# Reading a minibinder's interface with a ROK family protein

The target is a ROK family protein from an unclassified Cetobacterium.

Target sequence: ESSVAAEFGHIQIVKNGVQCGCGSKGCYQSYASMTALLRLAEEKIGKKLNGKEIFNEVHKNNIKYKEVVDEWADYFTDGLATLIYIFNPSLIVVGGGVSKQGSFLKEIFQKSLEKKVMKNYLDILEIKMAEMGNDAGMLGASYLLLEKIK

Starting binder: SEREELKAEVSELLEEALEEYREEGGDEPPKPVIVILPNGRPVVLRPESYEEYREQAEVILDMLED

In silico complex, binder last:
């Protein structure tokens, strides 16, 4: 067992889901990113959007955009729930890089996990969102950086 | 850069968790930590000691630079 190198990104969470470069479909890492949110938003809303545009509409209480974020979070937390049961972790750090949305997303993820994971696993768990820049001007650049990281 | 900024933020979060372990943990090794990389890849730290935690954290921080 390696200290770090497990490939849990390829656990399948969606049967017949998004095509993955590994040759399979529905791999978790294809759903657990900002790129995945943007893809889902384009599919459901019908136009290309960036993270700033999506969350602006969410905060205006646009129900269709809120439903997109909730659906994306549901995929995100499906994989987290699996990993939580396997490892019983005390900390999950999400390196999503979504400036100024960390507290909002943390609450969404926590609420979603409460429906999926037994309380005793959640009682020891902290979820922390890594926020790049911490100002609105960096949202677009953060998005591009995330794609470059892989 | 934003890469350096992300690395610094993740490093701070991992250190905060380690400090909390030291204050609460007694003789037990740190519990596992999961980091979801920006591209969606989960990476799991499963240290057997606090020294190993720091070593594994450095590996994850290097992955953020790549």
């Amino acid at each position: 067992e390696s200290s770090v190198a497990a490939e849990f990104g390829h656990i399948q969470i969606v049967k017949n889901g998004v095509q993955c470069g590994c040759g399979s479909k529905g791999c978790y890492q294809s759903y657990a990113s900002m790129t995945a949110l943007l893809r889902l938003a384009e599919e459901k809303i019908g136009k290309k959007l960036n993270g700033k545009e999506i969350f602006n509409e969410v905060h205006k209480n646009n129900i269709k955009y809120k439903e997109v974020v909730d659906e994306w979070a549901d995929y995100f937390t499906d994989g987290l729930a699996t990993l939580i049961y396997i490892f019983n972790p005390s900390l999950i750090v999400v390196g999503g890089g979504v400036s100024k949305q960390g507290s909002f997303l943390k609450e969404i993820f926590q609420k979603s996990l409460e429906k999926k994971v037994m309380k005793n696993y959640l009682d020891i768990l902290e979820i922390k969102m890594a926020e790049m820049g911490n100002d609105a001007g960096m949202l677009g650049a953060s998005y591009l950086l995330l794609e470059k990281i892989k | 850069s934003e890469r350096e900024e992300l690395k610094a933020e993740v490093s701070e979060l991992l250190e905060e968790a380690l400090e909390e372990y030291r204050e609460e943990g007694g003789d037990e090794p740190p519990k596992p930590v999961i980091v979801i990389l920006p591209n969606g890849r989960p990476v799991v730290l499963r240290p057997e000691s606090y020294e190993e935690y720091r070593e594994q954290a450095e590996v994850i921080l290097d992955m953020l630079e790549d």

All structures and binding effects described here are predicted by computation, and none has been measured.

## V35D and V43I

When you put V35D and V43I into the binder, predicted affinity falls sharply. V35, in the binder's first strand, rests against target V93, while V43 in the second strand has no lasting target contact. The variant cannot be placed reliably. Burying a charge beside a valine is the likelier problem, though the mutations are not tested separately.

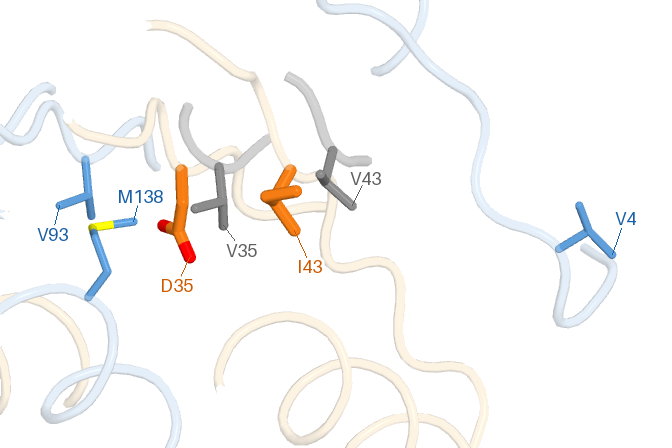
V35D and V43I with target V4, V93 and M138, showing old side chains in gray, new ones in orange and target residues in blue. These views use one predicted model apiece and draw its polar contacts as dashes; only those that persist from model to model count as bonds in the text.

## E15Q, K31R and R46Q

When E15Q, K31R and R46Q are introduced, the complex is predicted to be tighter. Q15 in the first helix meets target L145 and I149, where the glutamate had no stable partner. In the loop before the first strand, R31 keeps the lysine's contact with target I124, adds N88 and S90, and hydrogen-bonds to the N88 backbone. Q46 stays against target F87.

Arginine's broad, hydrogen-bonding tip plausibly suits that target loop, but the credit belongs to the set. This variant becomes the parent.

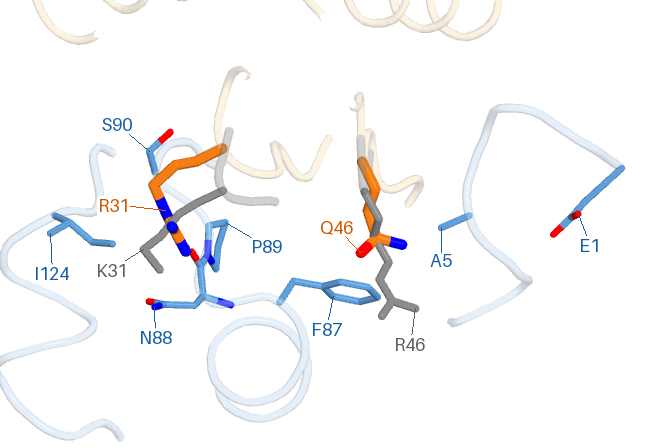
K31R and R46Q with target F87, N88, P89, S90 and I124.

## V33Y and R41N

Once V33Y and R41N are adopted, the modelled binder holds the target more loosely. Y33 lies against target L91, as the valine did. In the second strand, N41 trades arginine's salt bridge with target E7 for hydrogen bonds to E7 and the G9 backbone. Elsewhere, binder Y21 loses its hydrogen bond to target S90. The lost charge pair, the bulkier ring or both could be responsible, and the parent stays.

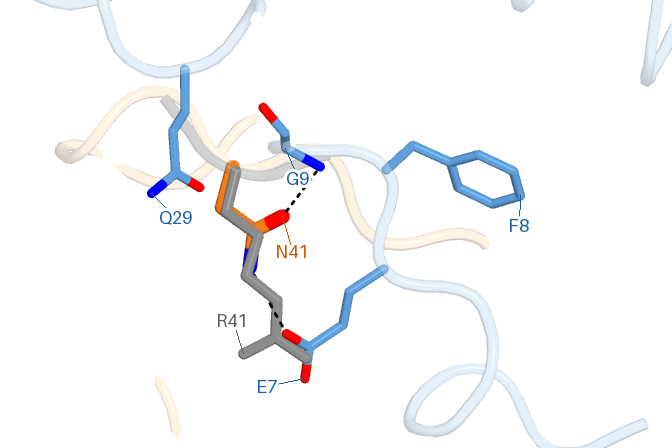
R41N with target E7, F8, G9 and Q29.

## E9Y, L13F and Y21R

After E9Y, L13F and Y21R, all in the first helix, predicted binding is much looser. Y9 gives up the glutamate's contact with target A130 and its hydrogen bond to N134. F13 keeps the leucine's target partners, V93, K128 and A130, and adds M129. R21 swaps a hydrogen bond to target S90 for a salt bridge with E126. Despite these additions the binder shifts, suggesting that the altered helix no longer sits as comfortably.

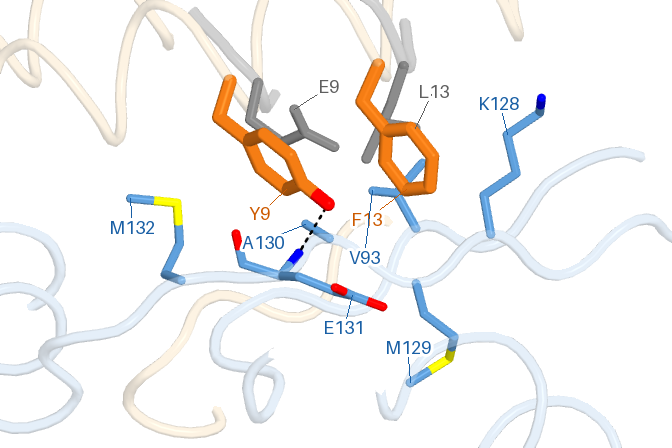
L13F and E9Y near target V93, K128, A130 and M132, with the old binder overlaid on the new pose.

## E2A, I36K and P42Q

With E2A, I36K and P42Q in the binder, computed affinity drops steeply. No dependable arrangement emerges, but the parent shows what is at stake. Binder E2 touches target M132, I36 sits among target F76, L80 and V94, and P42 nestles against target F8, G9, Y28 and L83. These last two sites are largely hydrophobic, so a lysine and a glutamine would probably shed water with little compensation.

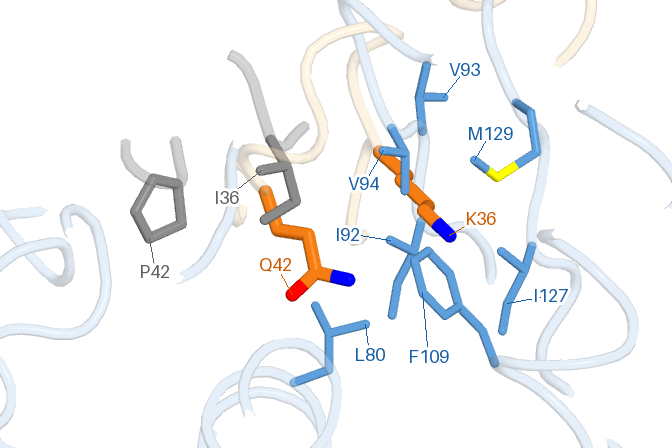
P42Q and I36K with target L80, I92, V93 and V94, the variant overlaid on the parent's pose.

## E2L, A8N and N39Y

Introducing E2L, A8N and N39Y gives a weaker predicted complex. L2 only grazes target M132 and other residues. Binder A8 had touched target L139 and hydrogen-bonded through backbone to S142, and N8 keeps neither interaction. In the loop between the strands, Y39 extends toward target T35 and E147 without settling. The first helix's lost contacts may be the cost, with little gained from the ring.

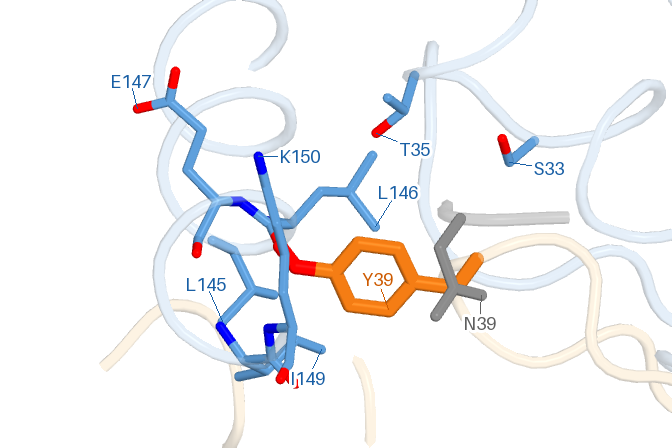
N39Y with target S33, T35, L146 and E147.

## E4A and N39D

Once the binder takes on E4A and N39D, it is expected to bind more tightly. A4 loses the glutamate's faint contact with target L139, and D39 skims target Q29 and S33 just as the asparagine did. Binder L6 also leaves target G95 and G96, and Q15 leaves L145. The contacts do not explain the gain, although alanine generally favors helices and aspartate often suits turns. Both mutations carry forward into the new parent.

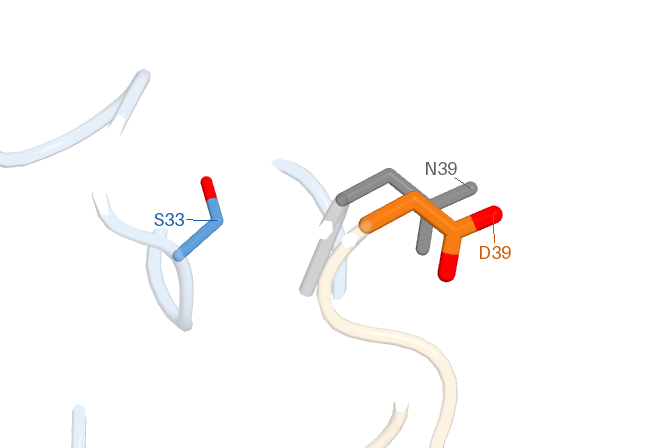
N39D beside target S33.

## P38K, P42Y and V43A

After P38K, P42Y and V43A, the binder is predicted to bind far more loosely. In the parent, the loop residue P38 lies against target G96, P42 occupies its hydrophobic site, and V43 meets target V4 and A5. The variant finds no trustworthy fit. Removing both prolines may loosen the hairpin formed by the two strands, while tyrosine adds bulk and alanine withdraws surface.

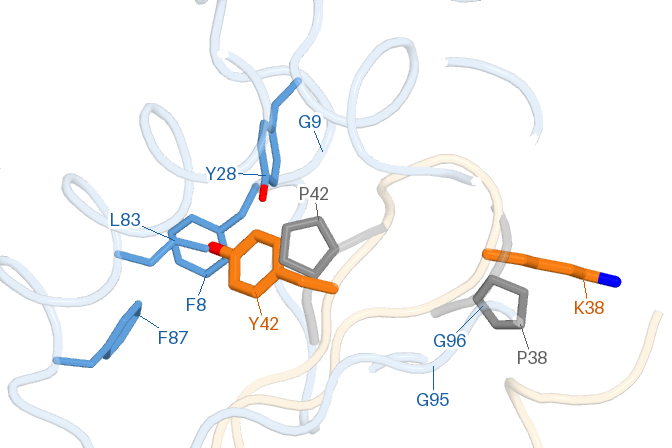
P42Y and P38K with target F8, Y28, L83 and G96, the variant overlaid on the parent's pose.

## L13Q and V33Q

When you put L13Q and V33Q into the binder, predicted affinity falls a long way. Q13 still reaches target V93 and K128 but loses A130, Q33 remains beside target L91, and the binder moves. Both mutations set a polar amide against nonpolar target side chains, so the surviving contacts are probably worth less than those they replace.

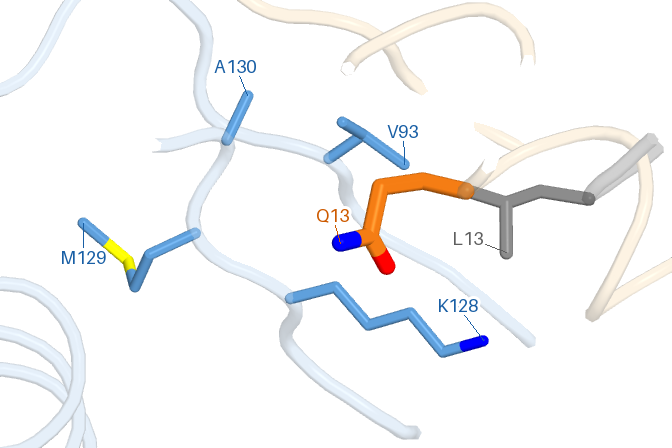
L13Q with target V93, K128, M129 and A130.

## V33F and P42I

When V33F and P42I are introduced, the modelled complex is much weaker. The parent's contacts, V33 with target L91 and P42 with target F8, G9, Y28 and L83, have no reliable counterpart because the variant's placement is uncertain. Both replacements are hydrophobic, which suggests that size or backbone shape matters as well.

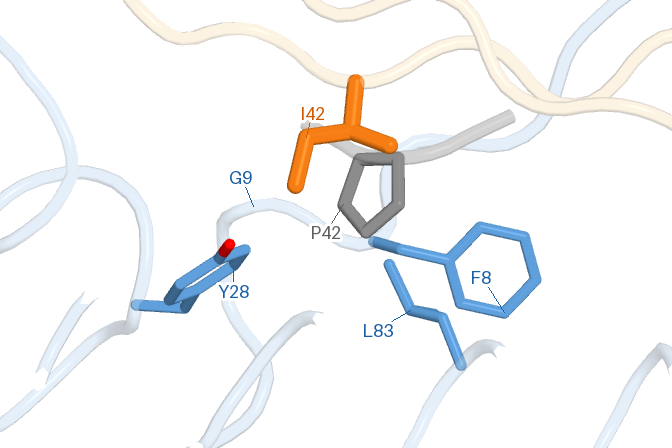
P42I with target F8, G9, Y28 and L83.

## L13R, L37V and Q56L

Once L13R, L37V and Q56L are adopted, the binder is computed to bind far more loosely. No convincing complex forms. In the parent, L37 merely brushes target A32 and G95, and Q56 in the second helix touches target V4. L13R is the natural suspect, since it brings a positive charge to a site between target V93 and the positive K128, but it is not isolated.

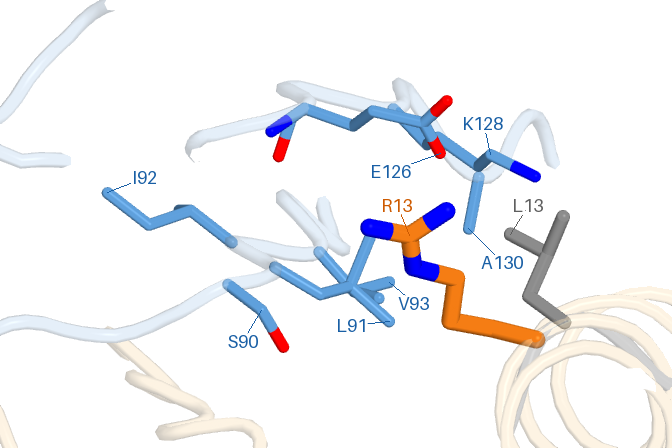
L13R with target V93, E126, K128 and A130, the variant overlaid on the parent's pose.

## E9D, V10A and L13Y

After E9D, V10A and L13Y, expected binding is much weaker. These first-helix positions normally cover target V93, K128 and A130. The binder now shifts, leaving D9 and A10 only glancing contact with target G137 and putting Y13 against target M138. Shortening two side chains while enlarging their neighbor seems to spoil the helix's match to the surface.

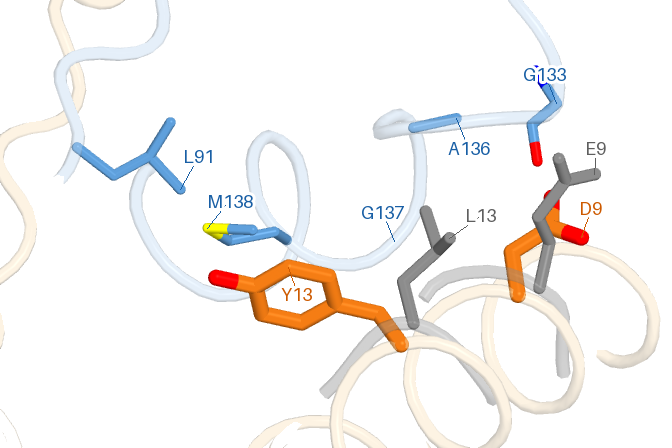
L13Y and E9D near target G133, G137 and M138, with the old binder overlaid on the new pose.

## I34V, I36A and P42I

With I34V, I36A and P42I in the binder, predicted affinity drops markedly. V34 retains target L83, P89 and I92, but A36 keeps only F76, losing L80 and V94. I42 loses target G9 and gains a backbone hydrogen bond to F8. The binder shifts, yet its first strand keeps its backbone hydrogen bonds to target L91, V93 and G95. Strand pairing apparently cannot make up for poorer side-chain filling.

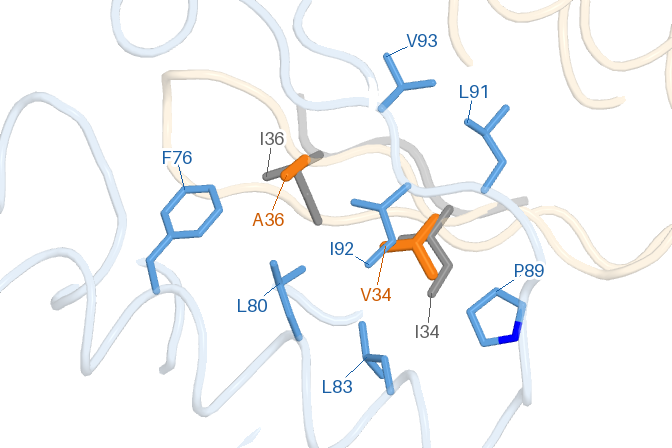
I34V and I36A with target F76, L80, L83, P89 and I92.

## L13Q, R31F and I36L

Introducing L13Q, R31F and I36L makes the predicted complex far weaker. Q13 again loses target A130, and F31 keeps target S90 but lets go of I124. L36 preserves the isoleucine's contacts and adds target Y28, though the binder as a whole moves. The losses at 13 and 31 could account for the result, so it says little about leucine at 36.

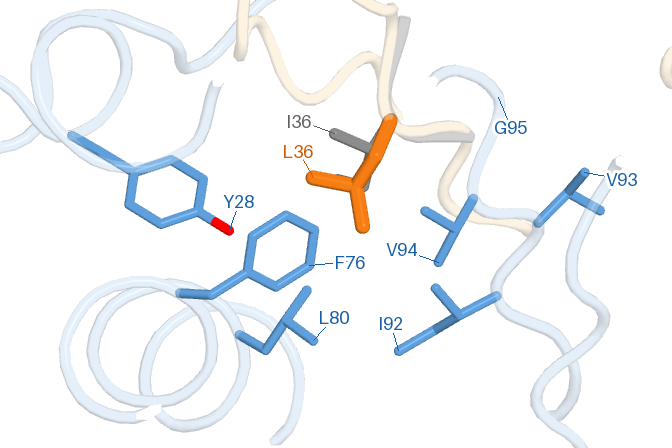
I36L with target Y28, F76, L80 and V94.

## P42I and Q56F

Once P42I and Q56F are in place, the modelled binder holds the target much more loosely. Its position is too uncertain to read new contacts. Q56F puts a large ring where glutamine met target V4, and P42I again alters the residue facing target F8, Y28 and L83. The recurrence of P42I with different companions points toward the proline's importance without proving it.

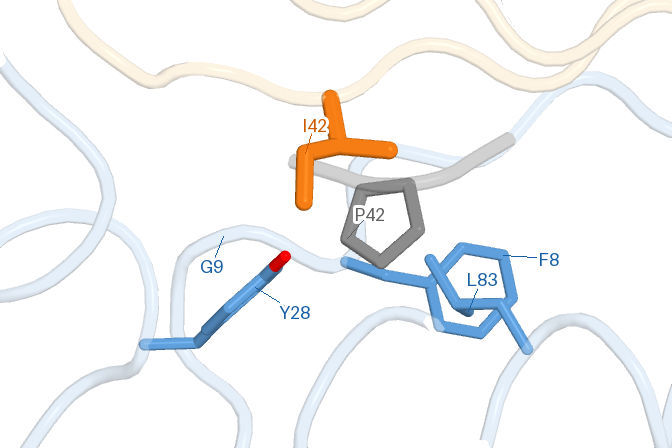
P42I among target F8, G9, Y28 and L83.

## E16Q, R41Q and I60L

After E16Q, R41Q and I60L, the binder is predicted to bind about as before. Q16 hydrogen-bonds to target K128, which the parent's glutamate only grazes. Q41 keeps target Q29 and adds a hydrogen bond to the A6 backbone, while L60 loses a marginal contact with target V4. This parent's R41 has no salt bridge to lose, which may explain the tolerance. The parent is retained.

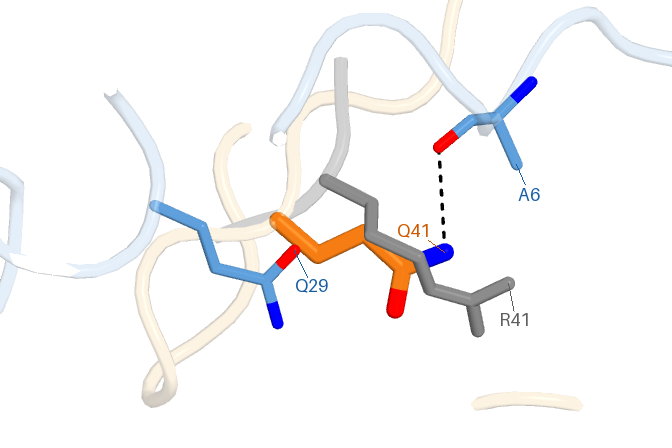
R41Q with target A6 and Q29.

## E9H and V44R

When you put E9H and V44R into the binder, computed affinity falls. H9 keeps target A130 and adds a hydrogen bond to the E131 backbone. In the second strand, R44 retains target F87 but loses F8, and binder Q46 also parts from F87. A compact valine probably suits these phenylalanines better than a long, charged arginine, though the histidine may contribute.

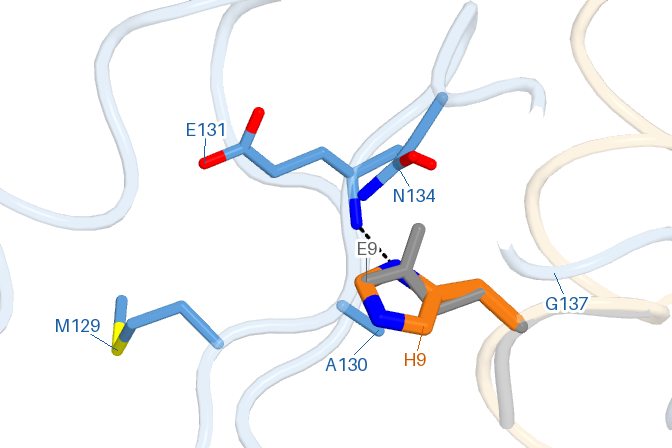
E9H near target A130, E131 and N134, with the old binder overlaid on the new pose.

## L6N, P32V and V33Y

When L6N, P32V and V33Y are introduced, the complex is predicted to be much weaker. N6 still meets target M132, V32 keeps target F87, P89 and the backbone hydrogen bond to S90, and Y33 stays on target L91. However, the binder shifts, with R31 leaving target S90 and Q46 leaving F87. The mutated residues' contacts explain little, but a less rigid entry to the strand or a polar residue beside methionine could matter.

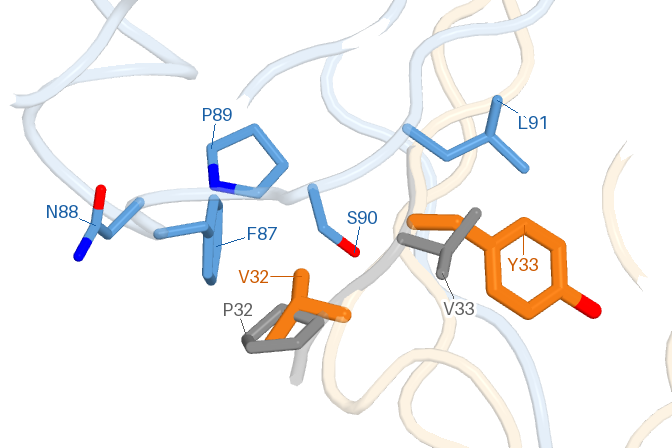
P32V and V33Y with target F87, P89, S90 and L91.

## What this target wants from a binder

The best design by prediction carries E4A, E15Q, K31R, N39D and R46Q, and its interface is modelled with confidence.

Final binder: SERAELKAEVSELLQEALEEYREEGGDEPPRPVIVILPDGRPVVLQPESYEEYREQAEVILDMLED

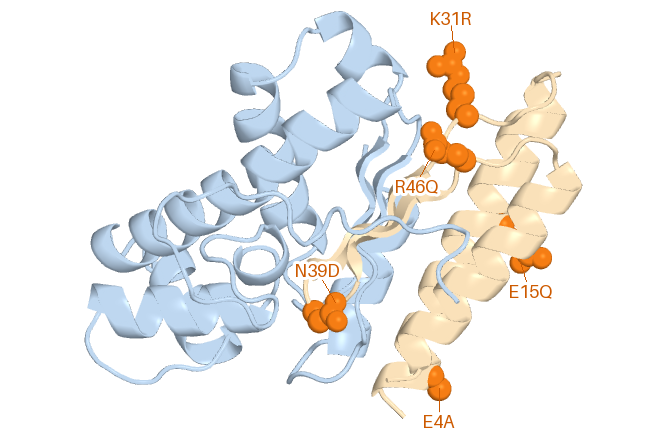
The final complex, with the target pale blue, the binder pale orange and side chains that differ from the start as orange spheres.

The predictions favor a binder strand, P32 through I36, that pairs by backbone hydrogen bonds with the target's S90 to G95 stretch. Its side chains are best kept nonpolar and moderate in size: proline at 32 against target F87 and P89, valine at 33 against L91, and isoleucines at 34 and 36 against L83, I92, F76, L80 and V94. The second strand adds P42 and V44 against the target's aromatic F8, Y28 and F87. From the first helix, the models favor L6 at target M132, V10 at V93, and L13 across V93, K128 and A130.

The edges appear more accommodating. R31, Q15 and Q46 arrive together with a predicted gain, as do A4 and D39, and glutamines at 16 and 41 are tolerated as part of a set.

The predictions disfavor charged or polar residues at the hydrophobic positions, aromatic rings at 13 or 33, and trimming the strand's isoleucines. Every variant replacing L13 or P42 has much weaker predicted binding, though always alongside other mutations, so these preferences remain inferences from combinations.